An antibody Fv against a Mesorhizobium VOC family protein

How do you grip a surface where charged side chains, small hydrophobic patches and exposed backbone all lie side by side? Charges need partners, hydrophobic patches need cover, and the backbone offers hydrogen bonds only to groups that come close. That is the problem posed by this site on a VOC family protein from Mesorhizobium. Nobody has measured binding here; every structure and outcome comes from a computational prediction.

Here is the target: MNDRPAFAVAFNHVGIGVADIDAAIAWYCDILGMRLISGPVEVSNDRQAQNVLGSRFGKMRQAHLSSINGIGIEFFQSIEPPFERRDDAVEFWKSGVFHICVTHPDVEELADRIVASGGALLSAVWDERGGDPNYKMCYCRDPFGTVIEIYSHSYELLQGHR

And here is our starting Fv: VH: EVQLQQSGAELVKPGASVKLSCKASGYDFTLGAMHWVKQRPGQGLEWIGLIVPRRGITYYNEKFKTRATLTVDKSSSTAYMQLSSLTSEDSAVYYCARFSYEPDVGYNFVWGTGTTVTVSS VL: QIVLTQSPALMAASPGEKVTITCSVSSSERKVILHWYQQKSETSPKPWIYGTSTLASGVPIRFSGSGSGTSYSLTISSLEAEDAATYYCQQLTYYSLTFGGGTKLEIK

This is the structural model for those sequences.
């Protein structure tokens, strides 16, 4: 009857590989309103980093950003080995994380800002609750290839209805 | 696939206005921004501005802000650029362009066919 | 405003030579995503290199791109006659778009 863990986890952050960490930091701060916490710093020839990132790791630049509710994004720019972009297509049938989601009270305004700043829309802005205009969502892509979903409300409010 | 078909050549007098069109096909016109770019003969590329068709939000290069007006007609998937108070400096080819990132191909930047504007007294 | 400065403005090279064209970004205030175009006479610009180093579809592998921060380059490992064209760098961020002044590449 009590097979559950004593303490549940809370989501903390996501790591994202990018070709140009300085451009990514600037865009996420200016467009998404994130705040740079630390970095970018160069990390090289570190055994602990090799244990996490694999034996090919030689050198990278790393930075840490925070959203307004304390959930982080960790940017990685691989230098050694050279950065390689994954397939430019969304391939949802392949394993792994394929998008992140942010909450913003004006989904349409943020979607337009993403488009105007070098990103793109992947979907229209739609009403998640069948015509209730207060509950909106949209899929976008940032200028670096990351799929960003925008929700008008918390995950539970948008997806917990039925 | 994605195609941007522009209106034909224009011959106009100094001081007049011109309105150029750019008809988009092969994608959902409301999902990306449309840019306009000027190129004078033998010269480089100069950005005029962009419009986000979904709500008509515009951003302009400061050099063109007082003379250029970008609009769209979503029902015909057509973008327009109107340029007023024409001078000989405005004699150029004008391009519309879509700078986008597609799910299946990644970056996909497409330029229109171009419209030549000649300002002649 | 971000200014892209290309160097050289004009160059000539012989078939088989290695060619390097540079694009400098005027300010470290804002970082950019840099793209490259090839343009031949009487035609619209063609996307050539996306996002610093990703070749557009159909671009020969003798082309490569590199750079970061304020300094970017386009390299042709072995020049061919068909590569004669004007090359432009482009940035596309922050509600604005700018182009470099162009590099005209001629065959000797």
């Amino acid at each position: 009857m009590n097979d559950r863990p004593a303490f549940a986890v809370a989501f903390n952050h996501v790591g994202i590989g990018v070709a140009d960490i300085d451009a990514a930091i600037a865009w996420y701060c200016d467009i998404l309103g994130m705040r740079l916490i630390s970095g970018p710093v160069e990390v090289s020839n570190d055994r602990q980093a090799q244990n996490v990132l694999g034996s090919r790791f030689g050198k990278m630049r790393q930075a840490h950003l925070s959203s307004i509710n304390g959930i982080g994004i960790e940017f990685f720019q691989s230098i050694e080995p050279p950065f390689e972009r994954r397939d430019d297509a969304v391939e949802f049938w392949k394993s792994g994380v394929f998008h992140i989601c942010v909450t913003h009270p004006d989904v349409e305004e943020l979607a337009d800002r993403i488009v105007a700043s070098g990103g793109a829309l992947l979907s229209a802005v739609w009403d998640e609750r069948g015509g209730d205009p207060n509950y909106k969502m949209c899929y976008c892509r940032d200028p670096f290839g990351t799929v960003i979903e925008i929700y008008s409300h918390s995950y539970e409010l948008l997806q917990g209805h039925r | 696939e994605v195609q941007l078909q522009q209106s034909g050549a224009e011959l106009v007098k100094p001081g007049a206005s011109v309105k150029l069109s750019c008809k988009a096909s092969g994608y959902d016109f409301t999902l990306g921004a449309m840019h306009w770019v000027k190129q004078r003969p033998g010269q480089g590329l100069e950005w005029i501005g962009l419009i986000v068709p979904r709500r008509g939000i515009t951003y302009y290069n400061e050099k063109f802000k007082t003379r250029a007006t970008l609009t769209v007609d979503k029902s015909s998937s057509t973008a327009y650029m109107q340029l007023s108070s024409l001078t000989s400096e405005d004699s150029a080819v004008y391009y519309c362009a879509r700078f986008s990132y597609e799910p299946d191909v990644g970056y996909n930047f497409v330029w229109g066919t171009g419209t030549t504007v000649t300002v002649s007294s | 405003q971000i200014v892209l400065t290309q160097s050289p403005a004009l160059m000539a090279a012989s078939p088989g030579e290695k060619v390097t064209i540079t694009c400098s970004v005027s300010s470290s205030e804002r970082k950019v995503i840099l793209h490259w175009y090839q343009q031949k006479s009487e035609t619209s610009p063609k996307p050539w290199i996306y996002g610093t180093s990703t070749l557009a579809s159909g671009v020969p592998i003798r082309f490569s791109g590199s750079g970061s921060g304020t300094s970017y380059s386009l390299t042709i490992s072995s020049l061919e006659a068909e590569d004669a064209a004007t090359y432009y760098c482009q940035q596309l961020t922050y509600y604005s778009l700018t182009f470099g002044g162009g590099t005209k590449l001629e065959i000797k």

Numbering runs sequentially along each chain, and VH or VL marks an antibody residue. We compare each mutant with the incumbent, the best design so far.

We begin with VH p.Leu50Phe, p.Glu102Leu and p.Asp104Phe. Leu50 rests on target Ala116, Glu102 grazes target Arg141, and Asp104 has no steady partner. The mutant is predicted to bind far more weakly, and we set it aside. No reliable pose emerges. Added bulk or lost charge could be responsible, but we cannot separate the swaps.

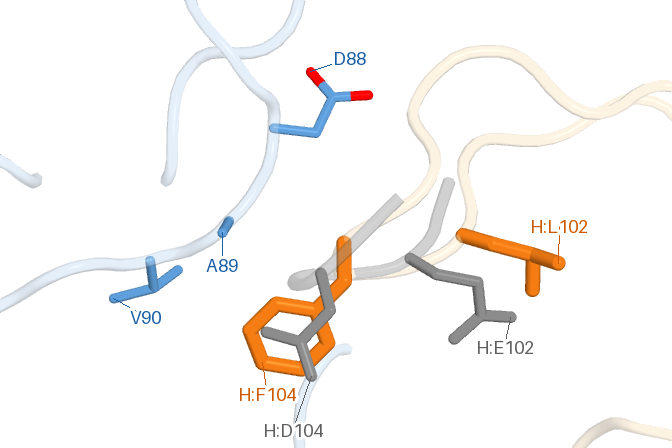
VH p.Asp104Phe and p.Glu102Leu near target Asp88, Ala89 and Val90, with old side chains gray, new ones orange and target residues blue. In every panel, a dashed line is a polar contact in that particular model; a bond that most other predictions lack is treated as absent in the text.

Next is VH p.Pro103Asp, in CDR-H3, where the proline lies against target Val90 and Leu122. With this swap, the predicted hold tightens, and we have a new incumbent. The aspartate sits against target Asp88 and Ala89. An acid beside an acid hardly explains a gain; perhaps removing proline's ring lets the loop settle differently.

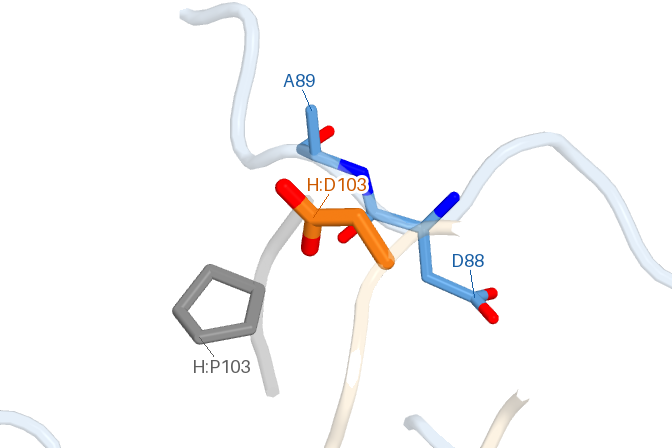
VH p.Pro103Asp with target Asp88 and Ala89, the old binder laid onto the new pose.

Now take VH p.Leu31Ser and p.Val105Gln. Leu31, in CDR-H1, touches target Leu121 and Ser123 and makes a backbone-to-backbone hydrogen bond with Leu121. The backbone of Val105 bonds to target Arg85. Computed affinity rises, so both swaps carry forward. Ser31 keeps the bond and packing with Leu121, while Gln105 only brushes Arg85. Packing is also lost at target Asp88, Pro143 and Gly118, so the contacts leave this gain unexplained.

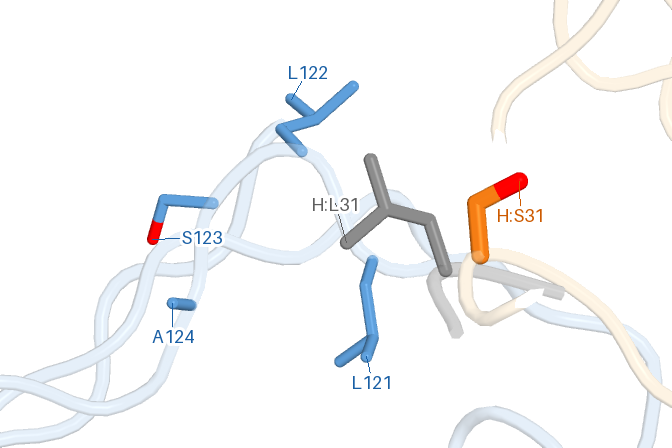
VH p.Leu31Ser beside target Leu121, Leu122, Ser123 and Ala124.

In CDR-L3, VL p.Tyr95Trp replaces a ring that lies across target Ile31, Arg113, Ala116 and Ser117. This mutant is expected to bind about as strongly as the incumbent, which stays. Tryptophan retains only the Arg113 contact, suggesting that the tyrosine's exact fit is not essential.

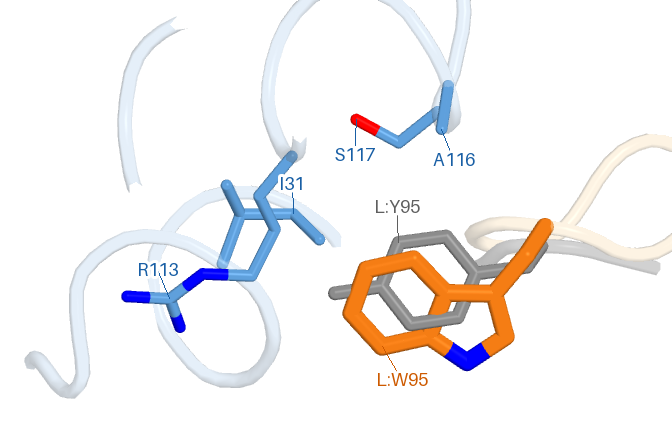
VL p.Tyr95Trp with target Ile31, Arg113, Ala116 and Ser117.

Consider VH p.Ile57Thr with p.Phe99His. Ile57 leans on target Asp112, and Phe99 just reaches target Gly118. With both swaps, the modelled grip loosens, and neither is kept. Thr57 nearly loses Asp112, while His99 settles against Gly118. Both side chains become smaller and more polar, so lost hydrophobic packing is a plausible cost.

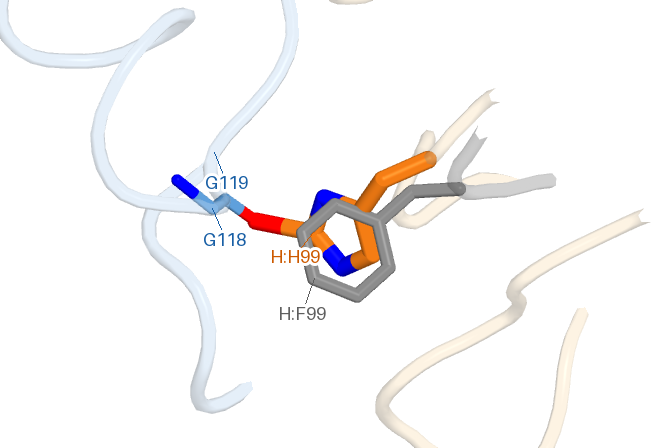
VH p.Phe99His beside target Gly118 and Gly119.

Then come VH p.Ser31Phe, VH p.Gln105Thr and VL p.Lys31Thr. The old residues respectively bond to target Leu121, skim target Arg85 and touch target Asp22. Predicted affinity holds roughly steady, and the incumbent remains. Phe31 keeps the backbone bond and spreads onto target Leu122 and Ser123, Thr105 has no stable contact, and VL Thr31 covers target Asp22 and Ala23. Touching more surface need not bring a gain.

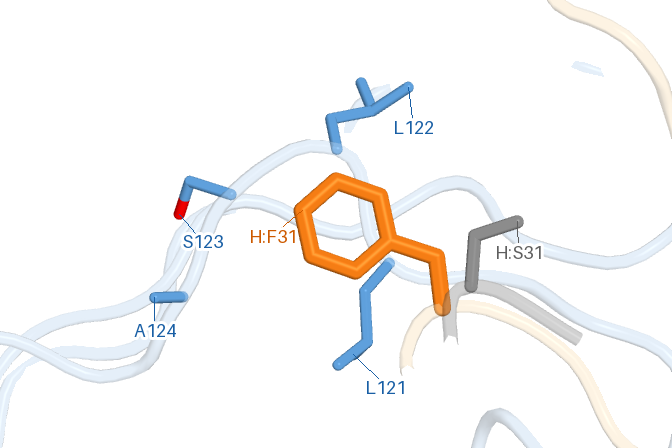
VH p.Ser31Phe with target Leu121, Leu122, Ser123 and Ala124.

Our next mutant pairs VH p.Val52Ile with p.Asp104Gln. Val52, in CDR-H2, sits on target Asp112, Val115 and Ala116, while Asp104 grazes target Arg85 and Asp87. Predicted binding is weaker, so we drop both. Ile52 loses Ala116, although Gln104 gains hydrogen bonds with Arg85 and the Asp87 backbone. Elsewhere, VH Tyr101 gains a bond to target Gly119, but packing on target Leu121, Glu108 and Asp30 slips. The extra methyl may disturb a close fit against the helix, though it is not tested alone.

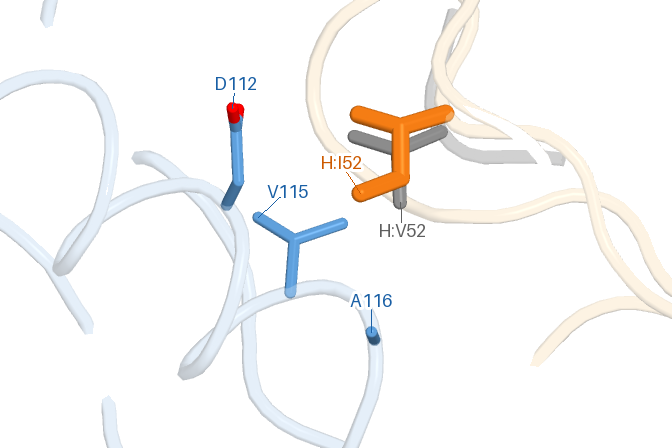
VH p.Val52Ile against target Asp112, Val115 and Ala116.

What about VH p.Arg54Ala? This arginine forms salt bridges with target Glu108 and Asp112, and also bonds to the Glu108 backbone. Without it, the predicted hold is about the same, and we keep the incumbent. Alanine merely grazes target Leu121, while VH Arg55 gains packing on Asp112. That neighbor may compensate, and exposed salt bridges often barely repay the cost of shedding water.

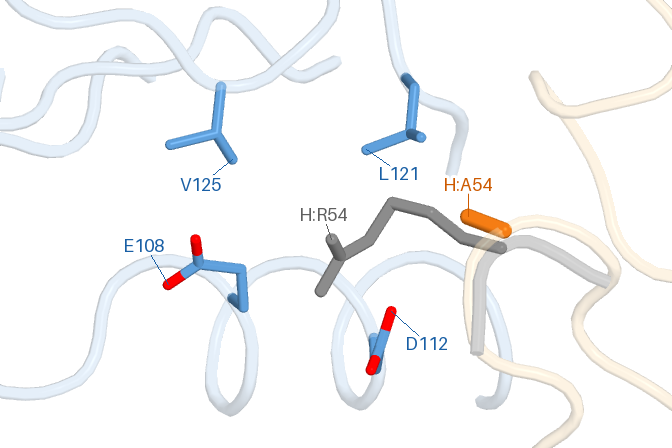
VH p.Arg54Ala with target Glu108, Asp112, Leu121 and Val125.

Over in VL, we combine p.Thr52Ile and p.Tyr94Met. Thr52, in CDR-L2, brushes target Asp20, and Tyr94 lies on target Asp30 and Ile31. Computed affinity hardly moves, so neither is adopted. Ile52 now rests on Asp20, and Met94 keeps the tyrosine's partners while adding target Ala26. A flexible hydrophobic chain seems able to stand in for the ring.

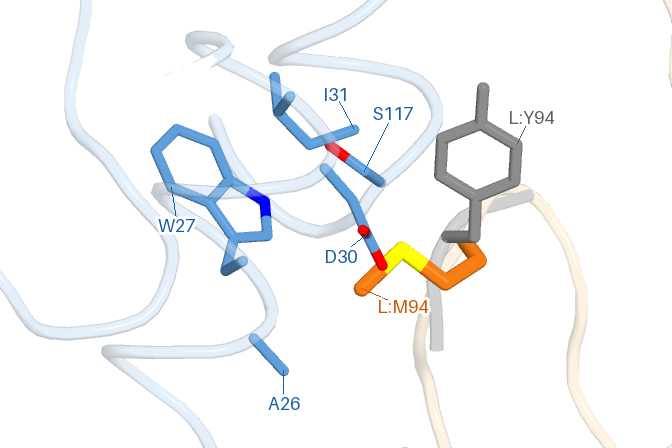
VL p.Tyr94Met with target Ala26, Trp27, Asp30, Ile31 and Ser117.

VH p.Ala33Leu changes a CDR-H1 residue that only just touches target Val115. The mutant is predicted to bind far more weakly than the incumbent and is discarded. The model finds no convincing pose. Since this swap stands alone, the damage belongs to it, and the likely reason is too little room for leucine.

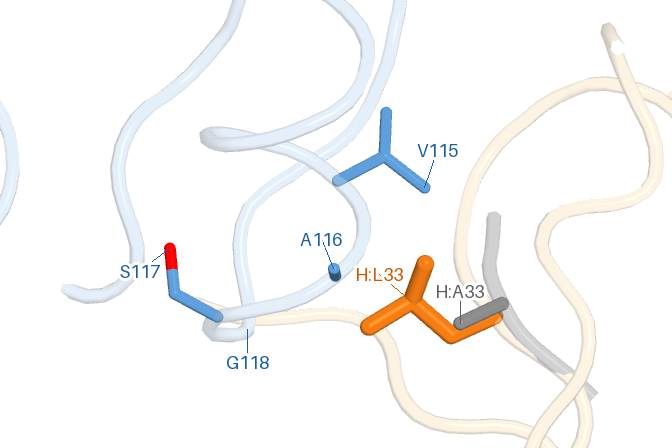
VH p.Ala33Leu laid onto the earlier design's pose, with target Val115, Ala116, Ser117 and Gly118.

Now combine VH p.Ala33Ile, VH p.Leu50Trp and VL p.Ile33Tyr, at positions facing target Val115, Ala116 and Phe144 respectively. The modelled hold loosens drastically, and the incumbent stands. Again there is no trustworthy pose. Crowding at VH position 33 would fit the leucine result, but all three side chains grow and any could contribute.

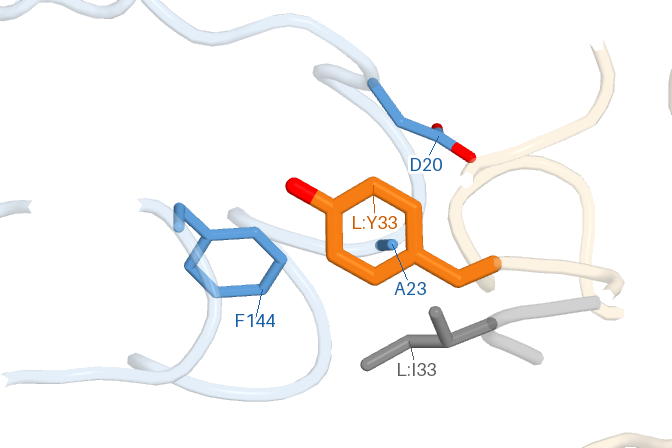
VL p.Ile33Tyr laid onto the earlier design's pose, with target Asp20, Ala23 and Phe144.

Take VH p.Ser31Ile, VH p.Phe99Trp and VL p.Tyr95Lys. Ser31 bonds to target Leu121, Phe99 skims target Gly118, and Tyr95 spans target Ile31, Arg113, Ala116 and Ser117. Predicted affinity falls, and we keep none of them. Ile31 in VH preserves the backbone bond and Trp99 meets Gly118, but Lys95 finds no steady partner. The pose shifts, with VL Tyr94 leaving target Asp30 for Arg113. Replacing a ring with a positive charge near that arginine is a reasonable suspect.

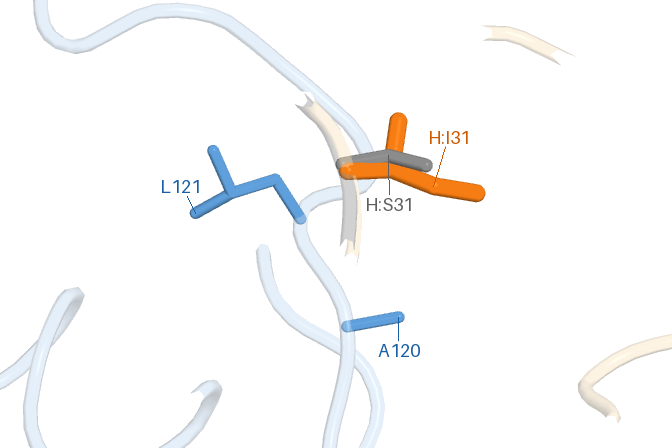
VH p.Ser31Ile beside target Ala120 and Leu121.

Here are VH p.Leu50Ile and p.Tyr107Phe. Leu50 contacts target Ala116, and Tyr107 lightly touches target Pro143. We get weaker predicted binding, so the incumbent stays. Ile50 still reaches Ala116 and Phe107 lies on target Gly118, but VH Tyr59 loses Ala116. Either the altered branching or the missing hydroxyl might unsettle the fit.

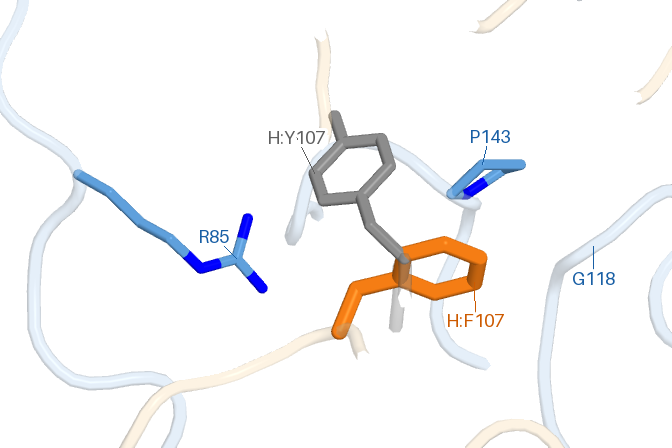
VH p.Tyr107Phe with target Arg85, Gly118 and Pro143, the old binder laid onto the new pose.

Now consider VH p.Gly32Phe, VL p.Lys31Ser and VL p.Ile33Arg. Gly32 grazes target Val115, Lys31 touches target Asp22, and Ile33 rests on target Phe144. Together they tighten the predicted hold, and this mutant becomes the incumbent. Phe32 covers target Ala120, VL Ser31 keeps Asp22, and Arg33 extends across target Pro143 and Phe144. New cover on these nonpolar loop residues may explain the gain, though no swap can claim it alone.

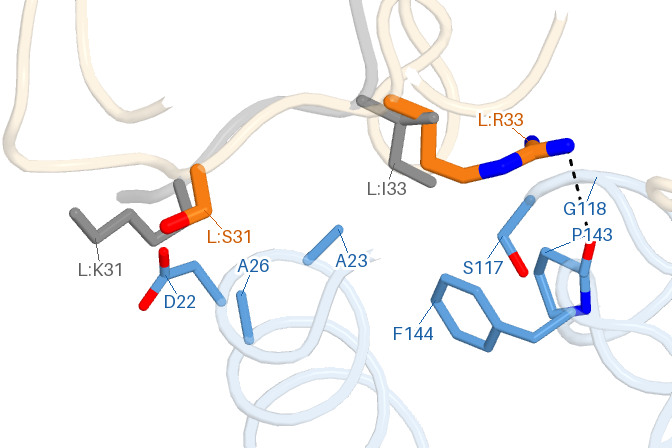
VL p.Ile33Arg and p.Lys31Ser with target Asp22, Ala23, Ala26, Ser117, Gly118, Pro143 and Phe144.

That is our best design, predicted to bind far better than the start, with a confidently modelled interface. It carries VH p.Leu31Ser, p.Gly32Phe, p.Pro103Asp and p.Val105Gln, plus VL p.Lys31Ser and p.Ile33Arg.

Its sequence is: VH: EVQLQQSGAELVKPGASVKLSCKASGYDFTSFAMHWVKQRPGQGLEWIGLIVPRRGITYYNEKFKTRATLTVDKSSSTAYMQLSSLTSEDSAVYYCARFSYEDDQGYNFVWGTGTTVTVSS VL: QIVLTQSPALMAASPGEKVTITCSVSSSERSVRLHWYQQKSETSPKPWIYGTSTLASGVPIRFSGSGSGTSYSLTISSLEAEDAATYYCQQLTYYSLTFGGGTKLEIK

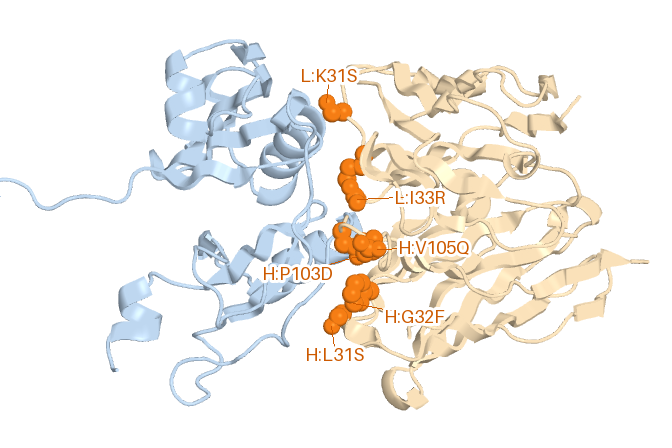
The whole final complex, target pale blue and binder pale orange, with side chains that differ from the start as orange spheres.

So what does this target want? The predictions favor a close hydrophobic fit on its helix at Val115 and Ala116, supplied by VH Ala33, Leu50, Val52 and Tyr59. They favor rings at VL 94 and 95 around target Ile31, with methionine at 94 or tryptophan at 95 apparently tolerated. Along the target's loops, they favor backbone hydrogen bonds: VH Ser100 to Gly119, Tyr101 to Gly118, Glu102 to Pro143, and position 31 to Leu121, a bond that survives every side chain tried. They also favor aspartate over proline at VH 103 and, as a group, VH Phe32 with VL Ser31 and Arg33.

Charges pair up in the final model, with VH Glu102 meeting target Arg85, VL Arg30 meeting target Asp30, and VH Arg54 and Arg55 meeting target Glu108 and Asp112, although Arg54 appears dispensable. Above all, the predictions argue against bulk at VH 33. Less firmly, because those swaps come in combinations, they discourage reshaping VH 50 or 52, replacing VH Phe99, and putting lysine at VL 95.